The starting design was a 72-residue minibinder modelled against the energy transducer TonB from Burkholderiaceae, which it met with its third and fourth helices and the loop between them. All structures and binding effects described here came from computation, and none was measured.

Target sequence: MSGLDQYKVAAAQRVTEVNAREITPGNPQPMLRSVVSLEYWVDRGGNVTRVALYRSNGDHEAERIAIASLRRASPLPAPSRALVDSSGRVRAVETWLFNNDGRYQLRSVAAPQIDGQ

Starting binder sequence: MLSREEMRELGEEILRLAEAGDEEKLREIAEKYAGRNWILHFMARDQIDPDVSDAERELVKNLARAFIKEVS

Folding the sequences together gives this model.
Amino acid sequence: MSGLDQYKVAAAQRVTEVNAREITPGNPQPMLRSVVSLEYWVDRGGNVTRVALYRSNGDHEAERIAIASLRRASPLPAPSRALVDSSGRVRAVETWLFNNDGRYQLRSVAAPQIDGQ
Amino acid sequence: MLSREEMRELGEEILRLAEAGDEEKLREIAEKYAGRNWILHFMARDQIDPDVSDAERELVKNLARAFIKEVS
């Protein structure tokens, strides 16, 4: 697992902690309502400096929720020096897996439940 | 619009191609279903996207397996 992949797990844990009431309990449902992928940039202090829609199924409510959840969780963990680019930032992509009720899990931290099957 | 059987068959094909590492065919499926079927688009595209981690690719395969079981 790369350093960036490890960072994405730590960042997703932070988003999950901050937004606990919005998190799907248990496993993601097999027929997801929506999938939203966001591109985000983090500075040396872990501050989210930019968020952009990366890919979406077009569910605008889910897009809004994902963006808000990420911004609410700023600051994220400070990235290691090795990950930071020449502009002082780290870029990553994270994916929100939405259930029908509008709650979600972040794909980087959903893997342990899927690996058990 | 795809039938449940067609969805199952395409999901299984995506899994076979992902296990085989056939990025060219996965890209073809992702492009074919872009704007037409978001589930198939995501399943195929995320297998070849460099911004998706290996752990995420494995989760996508497991979700595809659950999807295939659901539509069967």
């Amino acid at each position: 697992m790369s350093g960036l992949d490890q960072y994405k797990v730590a960042a997703a844990q932070r988003v999950t902690e901050v937004n606990a009431r919005e998190i799907t309990p248990g496993n993601p449902q097999p027929m997801l309502r929506s999938v939203v992928s966001l591109e985000y940039w983090v500075d040396r202090g872990g501050n989210v400096t930019r968020v952009a829609l990366y890919r979406s199924n077009g569910d605008h409510e889910a897009e809004r929720i994902a963006i808000a959840s990420l911004r609410r969780a700023s600051p994220l963990p400070a990235p290691s020096r090795a990950l930071v680019d020449s502009s002082g930032r780290v870029r990553a992509v994270e994916t929100w897996l939405f259930n029908n009720d509008g709650r979600y899990q972040l794909r980087s931290v959903a893997a342990p439940q899927i690996d058990g099957q | 619009m795809l039938s449940r059987e067609e969805m199952r068959e395409l999901g299984e094909e995506i899994l076979r191609l992902a296990e085989a590492g056939d990025e060219e065919k996965l890209r073809e499926i992702a492009e074919k279903y872009a704007g037409r079927n978001w589930i198939l688009h995501f399943m195929a595209r995320d297998q070849i996207d460099p911004d998706v981690s290996d752990a995420e690719r494995e989760l996508v395969k497991n979700l595809a397996r659950a999807f295939i079981k659901e539509v069967s």

On the binder's helix 3, Trp38 lay against target residues Leu32 to Val35 and Asn57, and Phe42 against Val35, Arg55 and Ser56. The binder's Asp46, Asp49, Asp51 and Glu56 formed salt bridges with a basic patch made of the target's Lys8, Arg55, Arg91 and Arg107. Along helix 4, Leu59 and Val60 rested on the target's Arg107, while Ala66, Phe67 and Glu70 reached its loop at Pro30 and Met31.

The first design combined R45L and D49R, and computed binding fell sharply. On helix 3, Arg45 had lain against the target's Arg55 despite their like charges. In the following loop, Asp49 had formed a salt bridge with that arginine and a hydrogen bond to the target's Tyr54. The variant could not be placed reliably, so its contacts were unknown. Putting a positive charge where an acid had paired with Arg55 was a plausible cause, though the replacements were not tested apart.

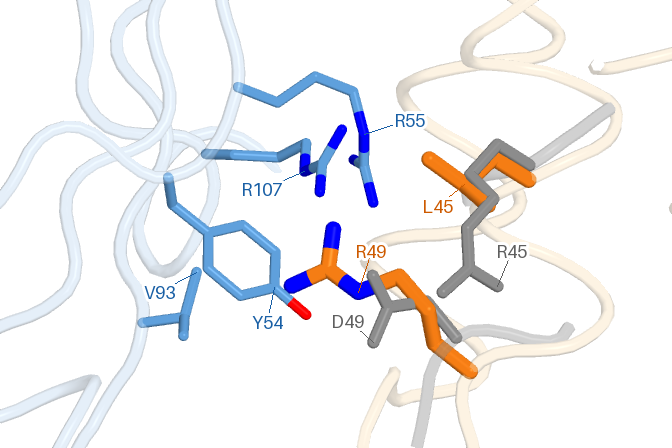
D49R and R45L near the target's Tyr54 and Arg55, with the variant laid onto the earlier pose, old side chains in gray, new ones in orange and target residues in blue. Throughout, dashed lines are the polar contacts of just the one model drawn; a bond that most other predictions lack is treated as absent in the text.

W38Q with A66I was predicted to destabilize the complex severely. Of the target surface that the broad tryptophan ring had covered, Gln38 touched only Asn57. Ile66, on helix 4, left the target's Pro30 for Asn27 and Pro112, and the binder as a whole shifted. Lost aromatic packing may have loosened the fit, but the isoleucine could also have contributed.

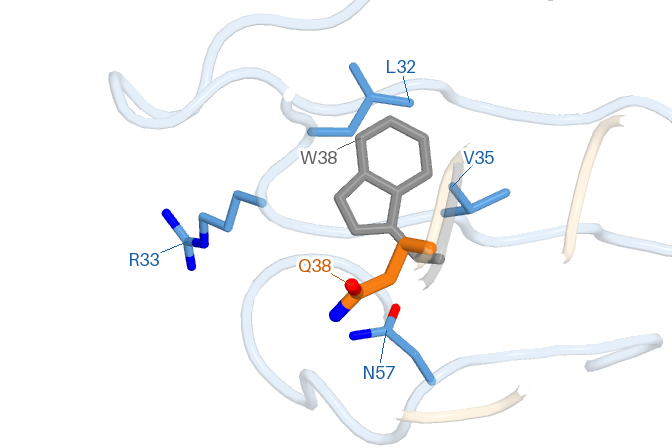
W38Q beside the target's Leu32, Arg33, Val35 and Asn57, with the old binder laid onto the new pose.

With A66R alone, computed binding went up. Alanine had simply rested on the target's Pro30. Arginine kept that contact, hydrogen-bonded to the backbone of Pro28, and both packed against and hydrogen-bonded to Gln113. The binder's Asn62 also came to lie on Gln113. A long side chain tipped with hydrogen-bond donors appeared to suit the space between these target loops, and this design became the current lead.

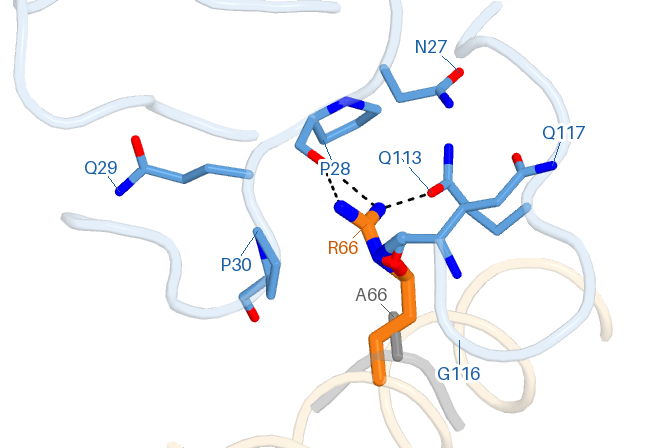
A66R among the target's Pro28, Pro30 and Gln113.

Adding I39Q and L63H brought a predicted gain. Position 39 on helix 3 only grazed the target's Met31, before and after. On helix 4, Leu63 had lain against the target's Gln113, whereas His63 packed on Pro30 and Leu32 and hydrogen-bonded to the Pro30 backbone. Nearby, the binder's Leu59 and Asn62 picked up Pro112, and Glu70 picked up Pro30. A ring that could both pack and bond to exposed backbone offered a likely explanation, although its share was not isolated. Both replacements joined Arg66 in the current lead.

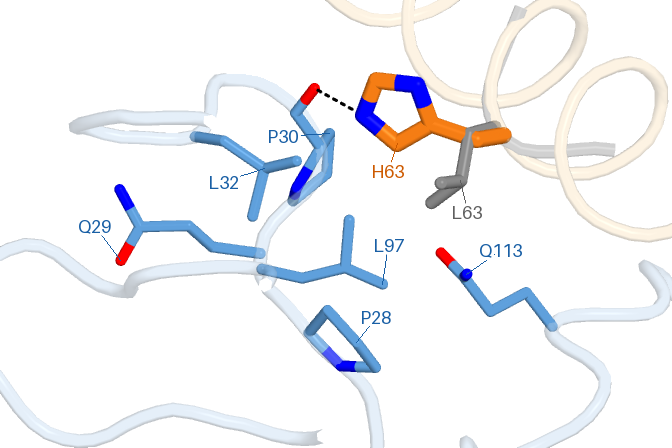
L63H beside the target's Pro30, Leu32 and Gln113.

A large predicted loss followed D46Y and D49L. In the current lead, Asp46 on helix 3 had paired with the target's Arg107, and Asp49 with Arg55 and Tyr54. No dependable binding arrangement emerged for the variant. Neither tyrosine nor leucine could supply the negative charge that had complemented those arginines, and the added bulk may have fitted poorly too.

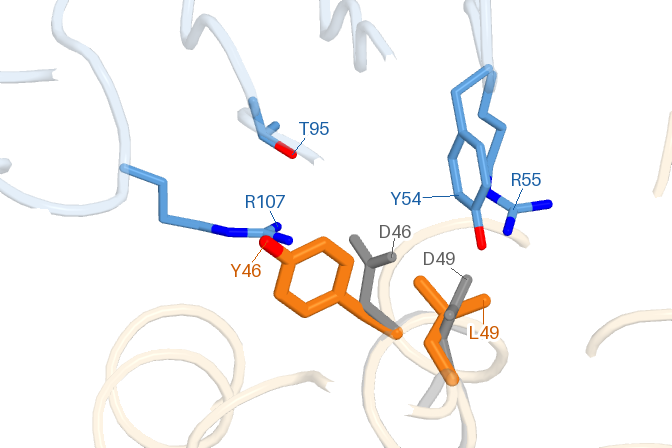
D46Y and D49L near the target's Tyr54, Arg55 and Arg107, with the variant superimposed on the earlier pose.

Computed binding dropped steeply with W38S and H41E, both on helix 3. The small Ser38 retained only the target's Asn57, leaving the strand from Arg33 to Val35 without the tryptophan's cover. Glu41, like the histidine before it, hardly reached the target's Arg55 and formed no salt bridge. The binder's Phe42 also lost Arg55 and Ser56 while gaining Leu32, which suggested that the large ring at 38 had helped seat its neighbours.

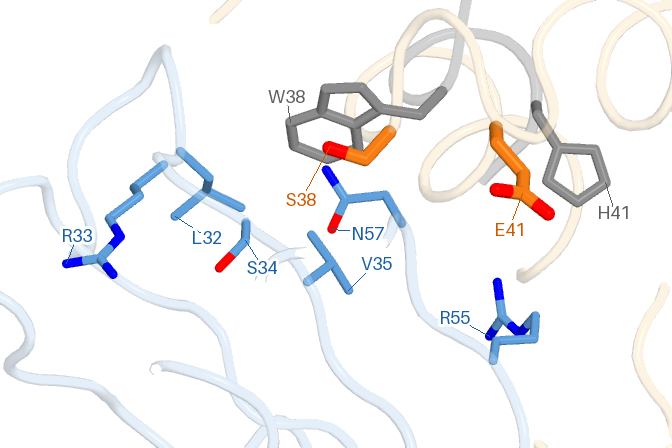
W38S and H41E with the target's Leu32 to Val35, Arg55 and Asn57.

V52G together with E70A was predicted to destabilize the complex greatly. Val52, in the binder's loop, had only brushed the target's Arg107, and glycine made no lasting contact. Ala70 kept the target's Pro30 but gave up Met31, which the binder's Val71 took over. These local changes were modest, yet the salt bridges from Asp49 to the target's Arg55 and from Glu56 to its Arg107 also disappeared. Glycine may have made the loop too flexible to hold those acids in place, though this pair of replacements could not establish that.

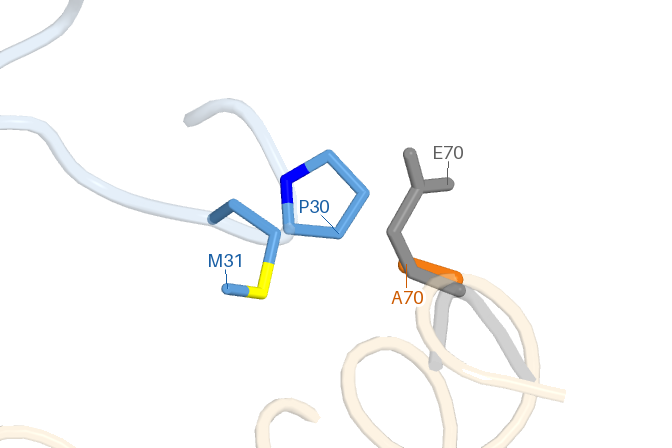
E70A next to the target's Pro30 and Met31.

S53A left computed binding essentially unchanged. Ser53, in the same loop, had been at the edge of contact with Asp5 and Lys8 on the target's helix, and alanine settled against Asp5. The serine hydroxyl seemed to contribute little, and the replacement was not kept.

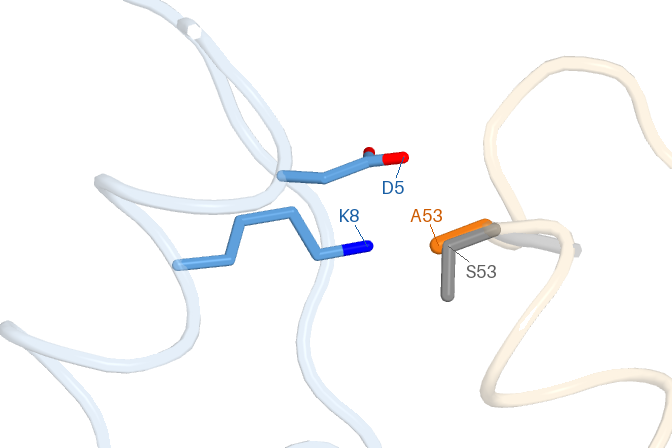
S53A facing the target's Asp5 and Lys8.

E56R produced a large predicted loss. Glu56 on helix 4 had bridged the target's Lys8 and Arg107, although it also lay close to the acidic Glu94. The arginine variant had no trustworthy placement on the target. Reversing the charge presumably turned attraction to the basic pair into repulsion, outweighing any benefit from being near Glu94.

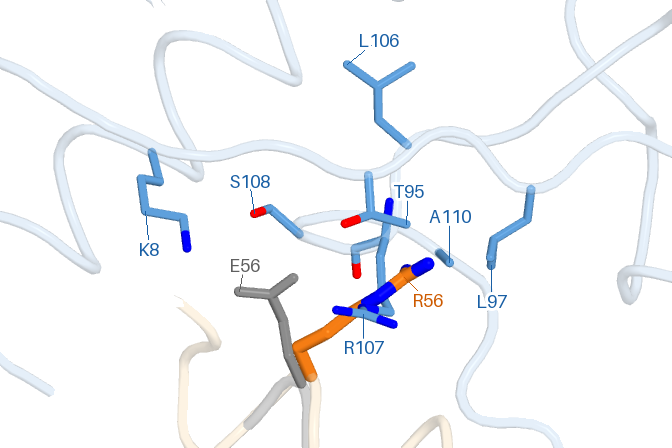
E56R near the target's Lys8 and Arg107, with the variant laid onto the earlier pose.

At the same position, E56W sent computed binding far down, and again the model settled on no reliable arrangement. Tryptophan carried no positive charge, so repulsion could not account for both results. What they shared was the removal of the acid between the target's Lys8 and Arg107 and the arrival of a larger side chain.

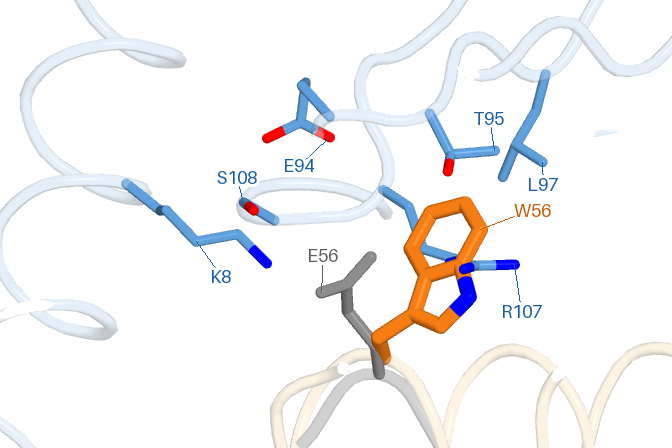
E56W near the target's Lys8, Glu94 and Arg107, with the variant overlaid on the earlier pose.

The pairing of H41V and A55I was predicted to stabilize the complex. Valine gave up the histidine's faint touch on the target's Arg55. On helix 4, Ala55 had made no consistent contact, but the longer, nonpolar isoleucine reached the target's Met1. The binder's Gln39 now lay against Leu32, and Leu59 moved from Pro112 to Ala110. Extra hydrophobic packing at the rim may have helped, as may the change at 41. Both were carried into the current lead.

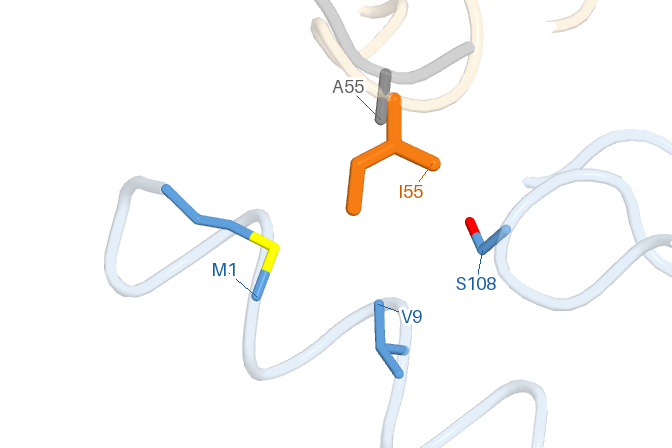
A55I with the target's Met1, Val9 and Ser108.

Q39L and R45Y made no appreciable difference to computed binding. Gln39 had by now packed on the target's Leu32 and hydrogen-bonded to its backbone, whereas leucine only skimmed that area. Tyr45 kept the packing on the target's Arg55 without the like-charge pairing. A lost hydrogen bond and relieved repulsion might have cancelled, or both might have mattered little. The current lead stayed as it was.

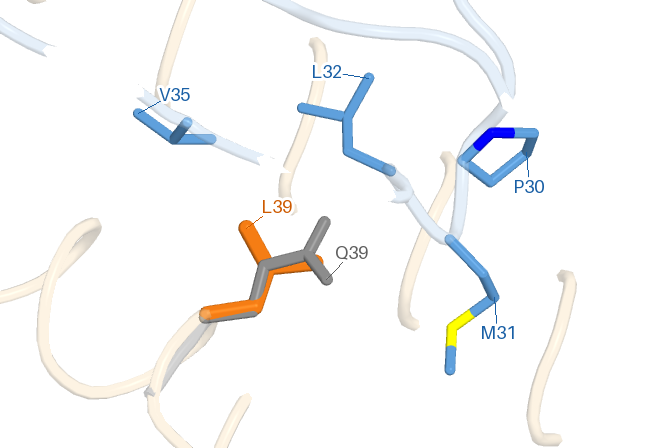
Q39L near the target's Pro30, Met31, Leu32 and Val35.

R66Q gave neither a predicted gain nor a loss, and arginine was retained. Glutamine dropped the contacts with the target's Asn27, Pro28 and Gln113, but stayed on Pro30 and found a hydrogen bond to Asp115. Position 66 therefore seemed to reward polar reach without requiring a positive charge.

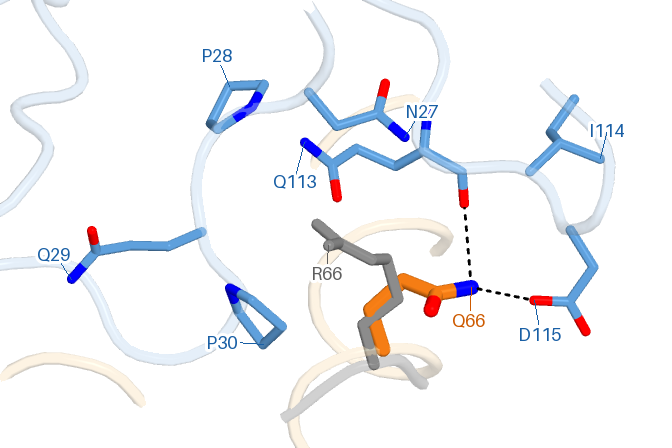
R66Q among the target's Pro28, Pro30, Gln113 and Asp115.

Introducing W38N and V52E led to a heavy predicted loss. Asn38 held none of the tryptophan's contacts with the target's Arg33, Ser34, Val35 and Asn57. Glu52 gained a salt bridge to the target's Arg107, but the binder's Leu59 lost Ala110 and Arg66 lost its hydrogen bond to Gln113. As with glutamine and serine, a smaller polar residue at 38 had left the strand uncovered, and the new charge pair apparently could not compensate.

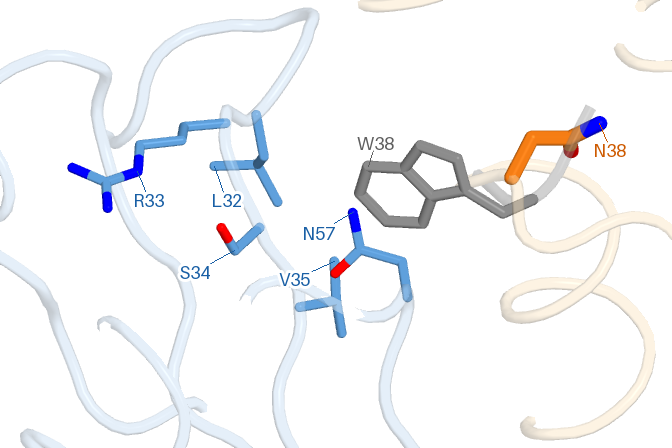
W38N opposite the target's Arg33, Ser34, Val35 and Asn57.

Computed binding held about level with D46Q and F67L, which were not adopted. Gln46 traded salt bridges with the target's Arg55 and Arg107 for hydrogen bonds to Thr95 and Arg107. Leu67, on helix 4, was only marginally in touch with the target's Met31, where phenylalanine had packed. The binder's His63 gained a hydrogen bond to Arg107, while Glu56 lost its salt bridge to it. A neutral polar residue thus seemed workable at 46, perhaps because Arg107 still had hydrogen-bond partners.

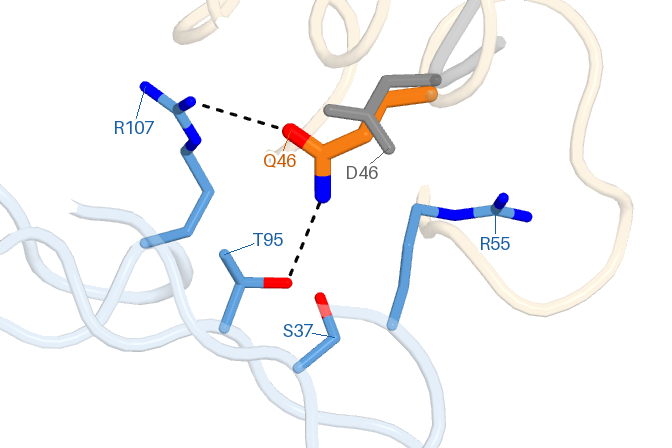
D46Q with the target's Arg55, Thr95 and Arg107.

With E56H and F67M, computed binding went down. His56 still packed on the target's Arg107 and hydrogen-bonded to Ser108, but the salt bridges to Lys8 and Arg107 were gone. Met67 kept the contact with the target's Met31. In the binder's loop, Asp51 lost its hold on Lys8 and Val93, and Ser53 left Asp5. The decline was milder than with arginine or tryptophan at 56 and again fitted a preference for an acid there, though a contribution from methionine could not be excluded.

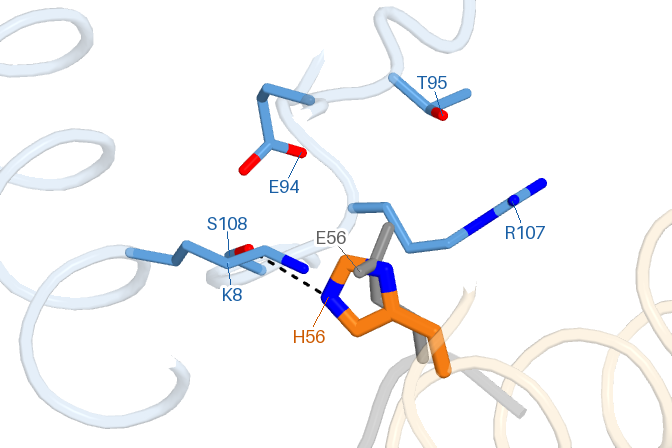
E56H beside the target's Lys8, Arg107 and Ser108.

The best design overall carried I39Q, H41V, A55I, L63H and A66R. It showed a large predicted gain over the starting design, and its interface was modelled with confidence.

Final binder sequence: MLSREEMRELGEEILRLAEAGDEEKLREIAEKYAGRNWQLVFMARDQIDPDVSDIERELVKNHARRFIKEVS

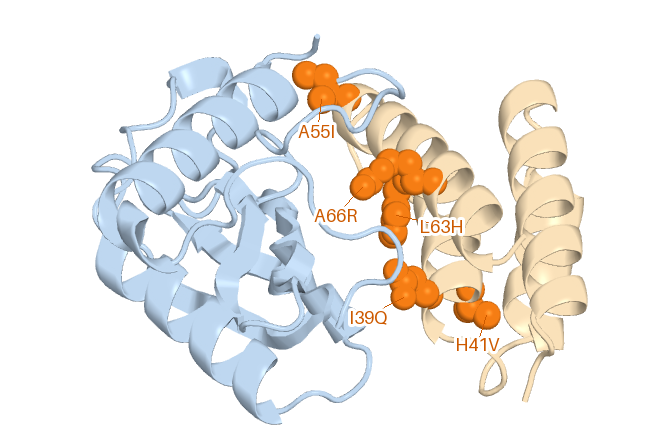
The whole final complex, with the target in pale blue, the binder in pale orange and the side chains that differ from the start as orange spheres.

Taken together, the predictions favored a binder with a large aromatic residue at 38 covering the target's Arg33 to Val35, with Phe42 alongside, and with acids facing the basic patch. The evidence was clearest for Glu56 between the target's Lys8 and Arg107. It was less direct for Trp38 and for Asp49 at the target's Tyr54 and Arg55, which were only ever replaced in pairs. Asp51 paired with the target's Arg91 but was never varied, and position 46 appeared to accept either aspartate or glutamine.

Along helix 4, the predictions favored a long polar side chain at 66, arginine or glutamine, reaching the target's loops around Pro30. Histidine at 63 against the same proline and isoleucine at 55 against the target's Met1 each belonged to a favorable pair, with Gln39 and Val41 respectively. Positions 39, 45, 53 and 67 appeared more tolerant. The predictions argued against small or polar residues at 38, positive or bulky ones at 56, removing the acid at 49, and combining glycine at 52 with alanine at 70.